# Fitting an antibody Fv to the flagellar export chaperone FlgN

The starting design was an antibody Fv for which modelling found no reliable way to sit on its target, the flagellar export chaperone FlgN from Actinomycetota. Every structure and outcome here reflects a computed view of the interface, and none was measured in a laboratory.

Target sequence: MRLREVSDILWRERRLLELLQFKLTEEQLLVAAGRVRWLPSATREVELIMIELQRAELTRAVAVDELAIDLGLVPNPSLAELAAAAPDPWNGVFERHRHALDVAVVEVNALADESHRLLACKVDDIRAALQKVEATT

Starting design: VH: QVQLQQPGAELVKPGASVKLSCKASGYFFMLSSIHWVKQRPGRGLEWIGRIRVLLDDIKYNEKFKSKATLTVDKPSSTAYMQLSSLTSEDSAVYYCARIRQYGNGALDYWGQGTTVTVSS VL: QAVVTQESALTTSPGETVTLTCRSSTGAVTTGNGANWVQEKPDHLFTGLIGGTSNRFPGVPARFSGSLIGNKAALTITGAQTEDEAIYFCALVYNNRRVFGGGTKLTVL

Folding the sequences together gives this model.
């Protein structure tokens, strides 16, 4: 069922956004604690989740266009338009997805901007610490 | 503080190419797209295209597909637009603007624009 | 190809409510067109106001609201201020591409 397929993709995106919040928080904590040995790995993990989110977004775009045909909507409807056009109980399901995604997006953007600020402020300190780690291995 | 920094002016000859830069700061560049907009004399705005930074995912306005080439340099948080085979019709102000991925879809922050003048 | 049409100019007074509209040549504007509203102030100072038809960007004053009215996208300024004098562009999304309107010059006297 195309409605369930789109909902499953939205659940995956919500789980990926939650994981991204966690990984951004881990990165910030590693910076704060001076655990610079693990910063490259933490940054890579953040990047991988962002890649998975973008892929899930593309997958959702395809599934949403197929669902739009079934609902008599023009191509590329917003999630709000899908929710408005979907039959009960799916209208409520998609509205809850939309709200949850809006909240998560605000949090992810805030965490991402803070992580960027912290890393930029500590660039020289982080580089010096990384060189020290390399010299001892 | 979010900023998109563009050079103020470029003077170029007909038939040449120019590469316009847009340096982003104050936010997580990788979680965004950069949109390029042409402003003609007066008030007209034309959307040229956008690049989603993470995977270099590009979409062009068909009118500009053979004129513009969009790229990013992720380490320097800089987006580029190369304009080729310049003519007097390419003289304009060119803006970069961002949309955050997973944001409200607004072109919320804009560069101050680069004025491109194609001499003769 | 789609053409997006806006009023060329509107005049209002401080404290008044004014509505700017954004029409599509292809038919009724829907939320799928993701209407964006952008303000241009002197010296090419562009600021985003509204995305996705009605979603106000954080930091944008509450007097700005976006909606769909009579098959058009609309930007409503409730209680216009003198600093709202600017050019307002809308953009509509068609097949992941953006088309700008011609802009509305708002004068606040």
């Amino acid at each position: 069922m195309r409605l369930r397929e789109v909902s499953d993709i939205l659940w995956r995106e919500r789980r990926l956004l939650e994981l991204l919040q966690f990984k951004l928080t881990e990165e910030q904590l590693l910076v704060a604690a001076g655990r610079v040995r693990w910063l490259p790995s933490a940054t890579r993990e953040v990047e991988l989740i962002m890649i998975e989110l973008q892929r899930a977004e593309l997958t959702r775009a395809v599934a949403v266009d197929e669902l739009a045909i079934d609902l008599g909507l023009v191509p590329n409807p917003s999630l709000a338009e899908l929710a408005a056009a979907a039959p009960d109980p799916w209208n409520g399901v998609f509205e809850r997805h939309r709200h949850a995604l809006d909240v998560a997006v605000v949090e992810v953007n805030a965490l991402a901007d803070e992580s960027h600020r912290l890393l930029a402020c500590k660039v020289d300190d982080i580089r010096a610490a990384l060189q020290k780690v390399e010299a001892t291995t | 503080q979010v900023q998109l920094q563009q050079p103020g002016a470029e003077l170029v000859k007909p038939g040449a190419s120019v590469k316009l830069s847009c340096k982003a700061s104050g936010y997580f560049f990788m979680l965004s797209s950069i949109h390029w907009v042409k402003q003609r004399p007066g008030r007209g705005l034309e959307w040229i295209g956008r690049i989603r930074v993470l995977l270099d995912d590009i979409k062009y306005n068909e009118k500009f597909k053979s004129k513009a080439t969009l790229t990013v340099d992720k380490p320097s948080s800089t987006a580029y637009m190369q304009l080729s085979s310049l003519t007097s019709e390419d003289s304009a102000v060119y803006y970069c603007a961002r949309i955050r991925q997973y944001g409200n879809g607004a072109l919320d922050y804009w560069g101050q624009g680069t004025t491109v003048t194609v001499s003769s | 190809q789609a053409v997006v049409t806006q009023e060329s100019a509107l005049t209002t007074s401080p404290g008044e409510t004014v509505t700017l509209t954004c029409r599509s040549s292809t038919g009724a504007v829907t939320t799928g067109n993701g209407a964006n509203w952008v303000q241009e102030k002197p010296d090419h100072l562009f600021t985003g106001l509204i995305g996705g038809t009605s979603n106000r960007f954080p930091g944008v004053p509450a007097r700005f609201s976006g909606s769909l009215i009579g098959n058009k996208a609309a930007l409503t300024i409730t209680g216009a201020q003198t600093e709202d004098e600017a050019i307002y562009f809308c953009a509509l999304v068609y097949n992941n591409r953006r088309v700008f309107g011609g802009g509305t010059k708002l004068t606040v006297l």

Binder residues are marked HC (heavy chain) or LC (light chain), and unmarked residues belong to the target. Numbering runs sequentially along each chain and follows no antibody scheme.

## The heavy-chain loops and CDR-L1

Round 1 put arginine in place of HC Phe28 and phenylalanine in place of HC Leu31, both in CDR-H1, and leucine in place of HC Tyr102 in CDR-H3. Without a settled pose, the old residues had no assignable contacts. The variant ranked far better and became the running best.

HC Arg28 formed a salt bridge with Glu27 and leaned on His116, while HC Phe31 rested on Val46 and Met50. HC Leu102 nestled among Leu17, Met50, Val105 and Val108, its backbone hydrogen-bonded to Asn109. Nonpolar packing beside a charge pair plausibly fixed the pose, although the three substitutions could not be credited separately.

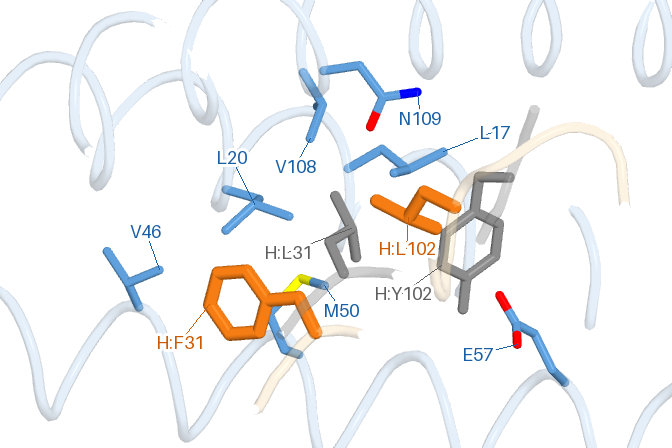
Leucine in place of HC Tyr102 and phenylalanine in place of HC Leu31, with old side chains gray, new ones orange, and target residues such as Leu17, Val46, Met50 and Val108 blue. The close-ups each come from a single predicted structure, whose polar contacts are dashed; the description keeps to bonds found in a majority of the models.

Round 2 tried valine in place of HC Phe31, phenylalanine in place of HC Leu54 in CDR-H2, and asparagine in place of LC Thr31 in CDR-L1. HC Phe31 had covered Val46 and Met50, HC Leu54 had lain against Met50 and Ile51, and LC Thr31 had hydrogen-bonded to Ser78 and Glu81. The combination was far inferior by the score.

The pose shifted, carrying HC Phe54 over to Glu13, Leu53, Glu57 and Val105. HC Val31 only grazed the target, and LC Asn31 held no lasting contact. Losing the ring at HC position 31 may have loosened the fit, but either other substitution could have contributed.

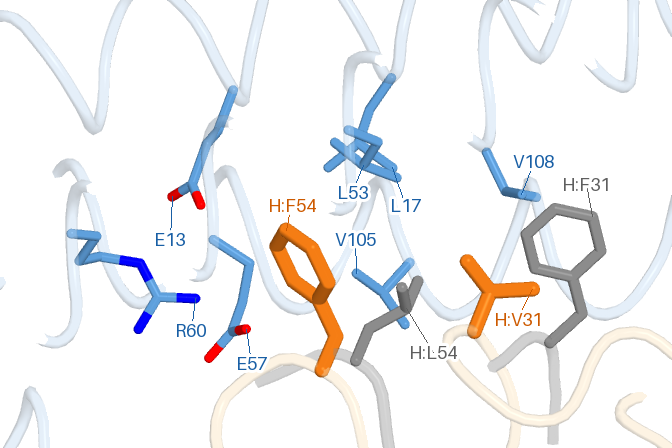
Phenylalanine in place of HC Leu54 and valine in place of HC Phe31, with the old binder overlaid on the new pose, beside Glu13, Leu53, Glu57 and Val105.

Round 3 introduced isoleucine in place of HC Gly26, threonine in place of HC Tyr27 and arginine in place of HC Gln101. The glycine had brushed His116, the tyrosine's backbone had hydrogen-bonded to it, and the glutamine had packed against Met50 and bonded to its backbone. This set was computed to be strongly unfavorable.

The Fv adopted another pose, in which HC Ile26 and HC Arg101 found no stable partner and HC Thr27 scarcely reached His116. A reshaped CDR-H1 or a charge near nonpolar Met50 could have been responsible.

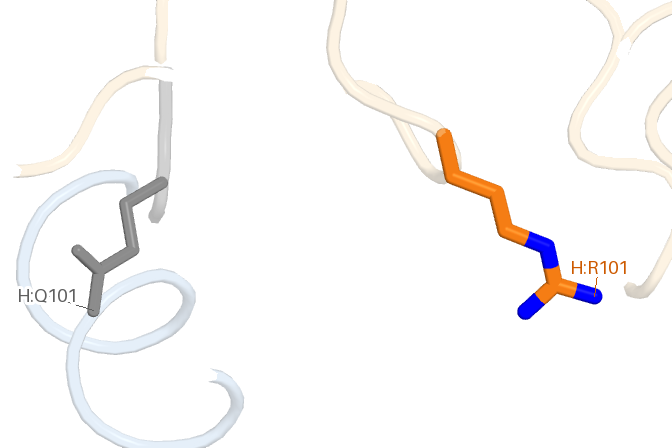
Arginine in place of HC Gln101, with the old binder overlaid on the new pose and no target residue near enough to draw.

Round 4 tested only alanine in place of HC Gly26, at the fringe of His116. The ranking was essentially unchanged, and the glycine stayed. Alanine made the same glancing contact, suggesting room for a methyl group but no use for it.

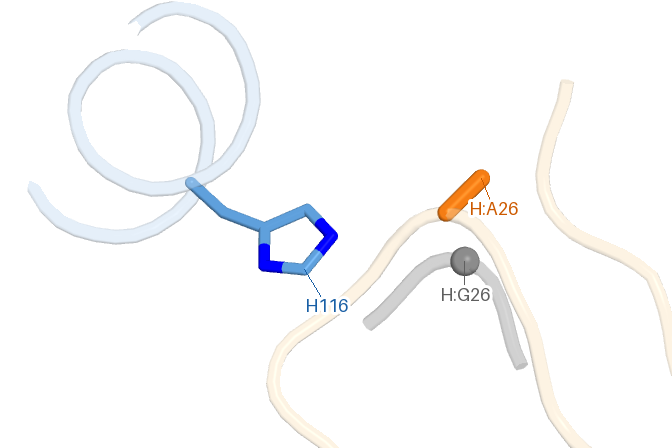
Alanine in place of HC Gly26, beside His116.

## The surface around Met50 and Glu27

Round 5 combined phenylalanine in place of HC Leu54, asparagine in place of HC Asp57 and phenylalanine in place of HC Leu102. The first leucine had touched Met50 and Ile51, the aspartate had skimmed Leu58, and the second leucine had filled the patch around Val105 and Val108. The variant was about level by the score and was not kept.

HC Phe54 added Glu47 to its contacts, while HC Asn57 made none that persisted. HC Phe102 reached Leu20 and Leu53 but gave up Met50, as did HC Gln101. The larger rings seemed to be accommodated, with gains and losses perhaps cancelling.

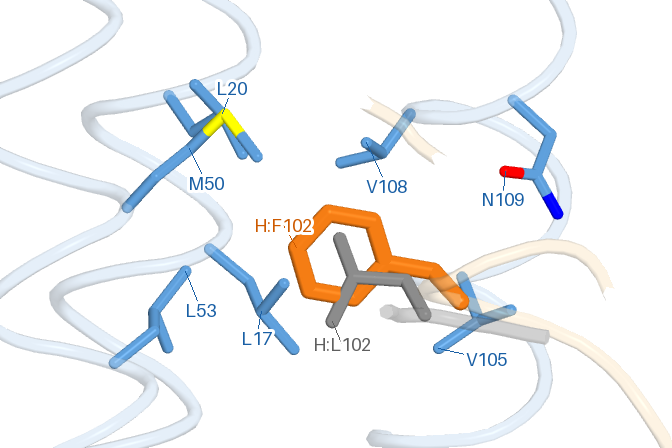
Phenylalanine in place of HC Leu102, among Leu17, Leu20, Met50, Leu53, Val105 and Val108.

Round 6 placed leucine in place of HC Arg28, which had paired with Glu27 and rested on His116. This single substitution was expected to reduce affinity sharply, and the model no longer settled on a pose. Leucine offers neither charge nor side-chain hydrogen bonds, so the link to Glu27 was probably an important anchor.

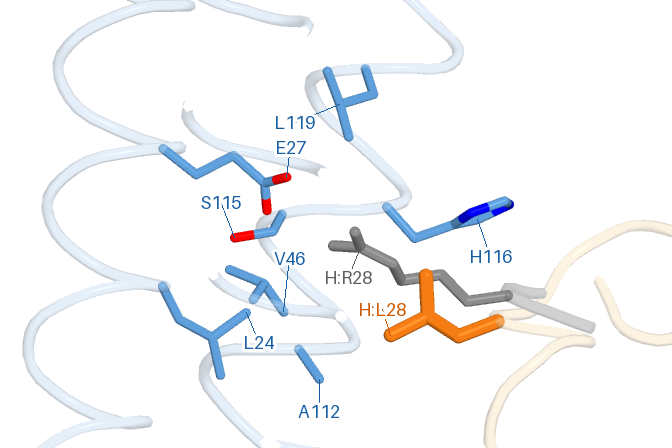
Leucine in place of HC Arg28, overlaid on the earlier pose near Glu27, Ala112 and His116.

Round 7 used tyrosine in place of HC Phe31, the ring on Val46 and Met50. It ranked worse. Tyrosine kept both contacts, packed against Glu47 and hydrogen-bonded to that residue's backbone, while HC Gln101 lost its bond to Met50. A hydroxyl must shed water to enter an interface, and here its new bond may not have repaid that cost.

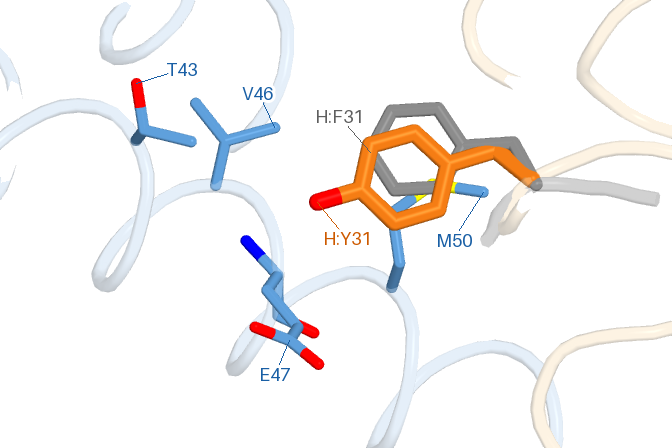
Tyrosine in place of HC Phe31, beside Thr43, Val46, Glu47 and Met50.

## The contacts around His116, Glu47 and Asn76

Round 8 brought valine in place of HC Tyr27, tyrosine in place of HC Leu54 and glutamine in place of LC Gly32. HC Tyr27 had made a backbone hydrogen bond to His116, HC Leu54 had packed on Met50 and Ile51, and the backbone of LC Gly32 had bonded to Asn76 and Glu81. The result ranked far below the running best.

In a different pose, HC Tyr54 bonded to Glu13 and lay on Leu17 and Val105, while HC Val27 and LC Gln32 had no consistent contacts. Side chains influence loop shape, so these substitutions may have disturbed even bonds made by the backbone.

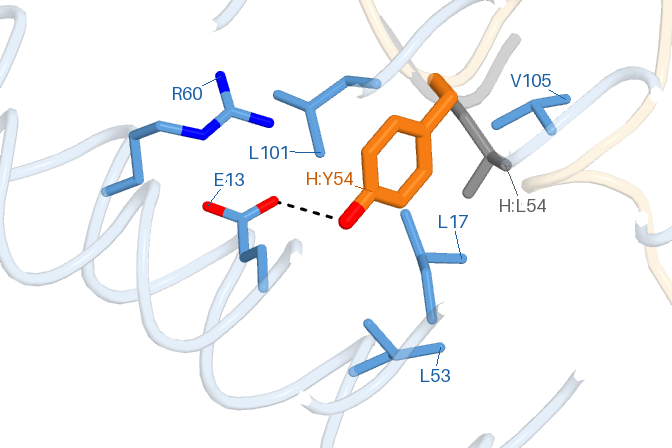
Tyrosine in place of HC Leu54, with the old binder overlaid on the new pose, near the target's Glu13, Leu17 and Val105.

Round 9 set threonine in place of HC Met30, which had only just reached Glu47. The substitution was computed to be favorable and joined the running best.

Threonine's own contact was equally faint, but its surroundings adjusted. HC Phe31 gained Ala112, HC Leu54 gained Glu47 and HC Leu102 gained Leu53. HC Arg28 left His116, and hydrogen bonds from HC Gln101 to Met50 and LC Thr30 to Glu81 disappeared. The benefit may have come through loop positioning, since the direct contact did not explain it.

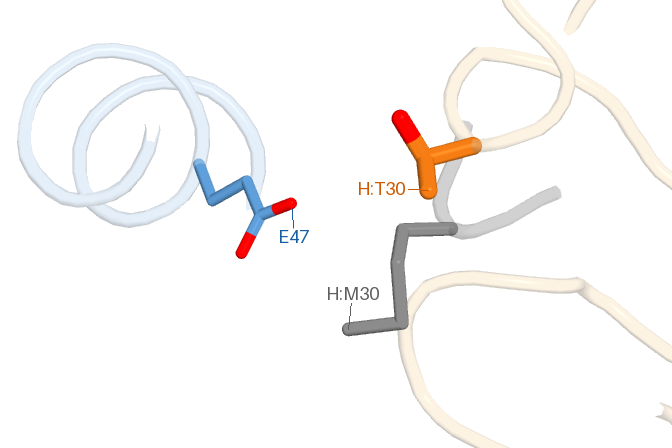
Threonine in place of HC Met30, beside Glu47.

Round 10 examined tyrosine in place of HC Arg28, the salt-bridge partner of Glu27. The variant was inferior by the score. Tyrosine hydrogen-bonded to Glu27 and packed against Ala112 and His116, while HC Leu102 lost Leu53. Together with round 6, this suggested that a neutral hydrogen bond could preserve the pose but only partly replace the charge pair.

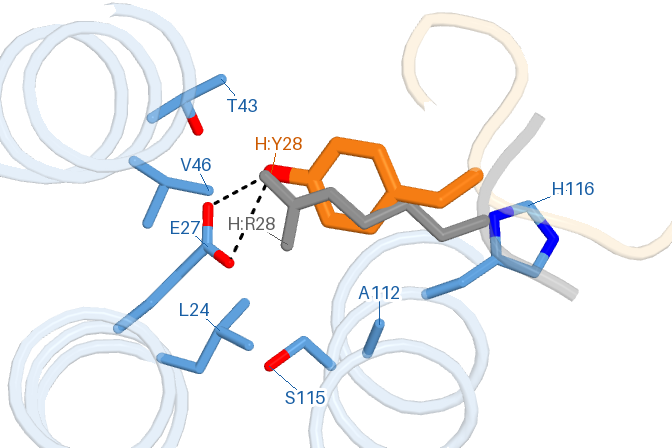
Tyrosine in place of HC Arg28, near Glu27, Ala112 and His116.

## The helices bearing Gln54 and Asp113

Round 11 joined leucine in place of HC Gly26, valine in place of HC Phe31 and serine in place of HC Arg100. The glycine had bordered His116, and the phenylalanine by then spanned Leu24, Val46, Met50 and Ala112. The arginine had lain along Asn109 and formed a salt bridge with Asp113. The trio was expected to reduce affinity greatly.

No dependable pose emerged. Removing a broad nonpolar contact and a salt bridge together was a plausible cause, though each substitution's share remained unknown.

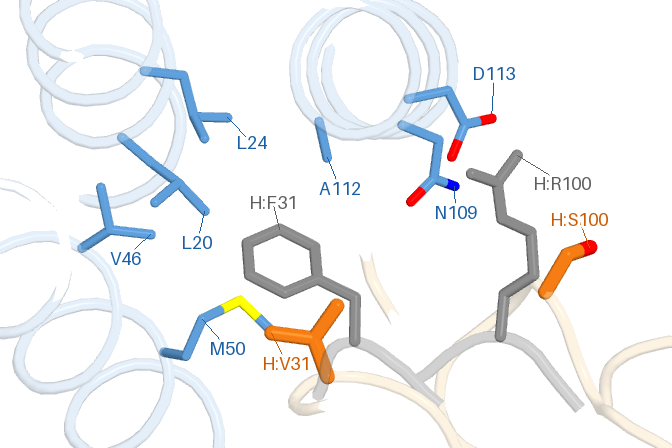
Valine in place of HC Phe31 and serine in place of HC Arg100, overlaid on the earlier pose near Val46, Met50, Asn109 and Asp113.

Round 12 tried threonine in place of HC Tyr27, tyrosine in place of HC Thr30 and isoleucine in place of HC Leu54. The old residues had, respectively, made a backbone bond to His116, grazed Glu47, and packed on Glu47, Met50 and Ile51. This variant ranked far worse, and its placement was uncertain. That left no contacts to interpret, although every variant lacking HC Tyr27 had fared poorly, always alongside other substitutions.

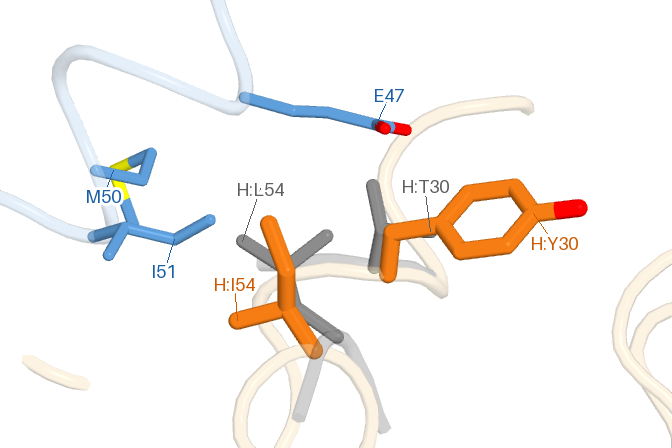
Isoleucine in place of HC Leu54 and tyrosine in place of HC Thr30, overlaid on the earlier pose near Glu47, Met50 and Ile51.

Round 13 put leucine in place of HC Gln101, which still touched Met50 but no longer hydrogen-bonded to it. Superior by the score, this variant became the running best.

HC Leu101 packed against Gln54, which also gained a hydrogen bond from HC Arg52. Meanwhile HC Leu102 lost Leu17, and LC Thr31 lost its bond to Ser78. A nonpolar side chain may have suited this spot better than an amide without a bonding partner on the target.

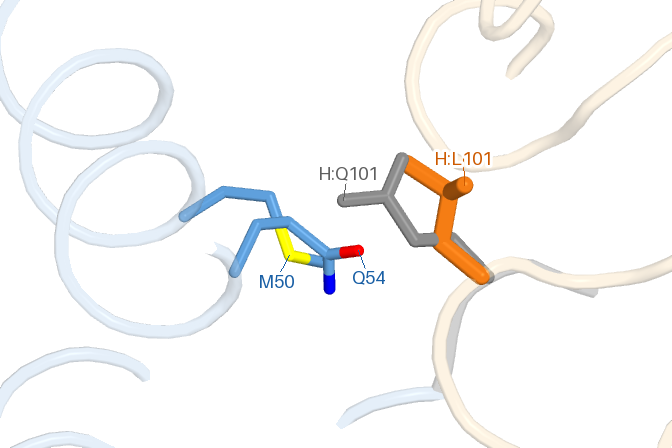
Leucine in place of HC Gln101, beside Met50 and Gln54.

Round 14 tested histidine in place of HC Arg100, the partner of Asn109 and Asp113. It was computed to be unfavorable and was discarded. Histidine lost the salt bridge and hardly met Asn109. The hydrogen bonds from HC Arg28 to Ser115 and HC Arg52 to Gln54 also vanished, as did HC Leu102's contact with Leu53. Shorter and mostly uncharged, histidine probably could not hold this part of the interface as arginine had.

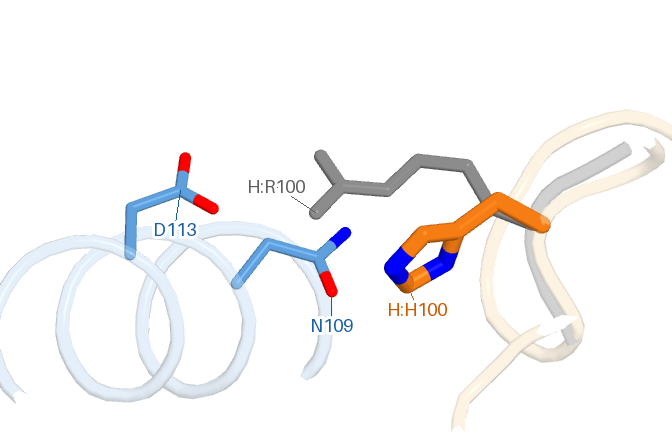
Histidine in place of HC Arg100, beside Asn109 and Asp113.

## The complex as a whole

The best design came from round 13 and carried HC Arg28, HC Thr30, HC Phe31, HC Leu101 and HC Leu102. It ranked far better than the start and had a confidently predicted interface.

Final design: VH: QVQLQQPGAELVKPGASVKLSCKASGYRFTFSSIHWVKQRPGRGLEWIGRIRVLLDDIKYNEKFKSKATLTVDKPSSTAYMQLSSLTSEDSAVYYCARIRLLGNGALDYWGQGTTVTVSS VL: QAVVTQESALTTSPGETVTLTCRSSTGAVTTGNGANWVQEKPDHLFTGLIGGTSNRFPGVPARFSGSLIGNKAALTITGAQTEDEAIYFCALVYNNRRVFGGGTKLTVL

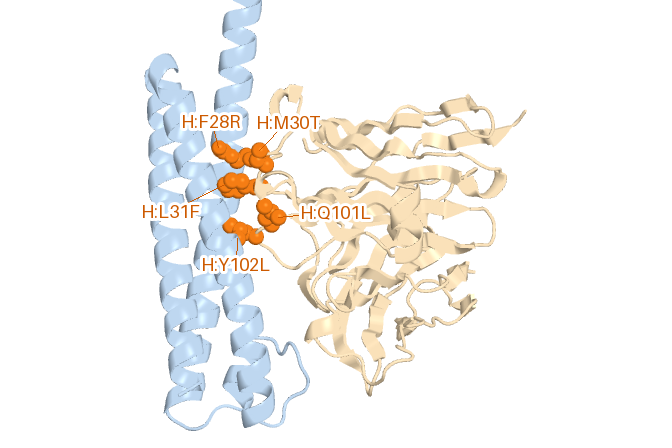
The whole final complex, with the target pale blue, the binder pale orange and side chains that differ from the start as orange spheres.

The predictions favored a nonpolar center on FlgN's helices. HC Phe31 covered Leu20, Val46, Met50 and Ala112, and HC Leu102 covered Met50, Leu53, Val105 and Val108. HC Leu54, HC Leu55 and HC Leu101 extended the packing toward Ile51 and Gln54. Phenylalanine at HC positions 54 and 102, tried together, brought no net gain.

Around that center, the predictions favored long, positive side chains, with HC Arg28 facing Glu27 and HC Arg100 facing Asp113. Threonine was preferred to methionine at HC position 30. Hydrogen bonds completed the rim, from HC Tyr27 to His116, HC Arg52 to Gln54, LC Thr31 to Glu81 and LC Gly32 to Asn76.

The clearest things to avoid, by these predictions, were replacing either salt-bridging arginine with a neutral residue and adding a hydroxyl to HC Phe31. Valine at HC position 31, bulky residues at HC position 26, and replacements of HC Tyr27, LC Thr31 or LC Gly32 appeared only in poorly ranked combinations, so the case against each was less certain.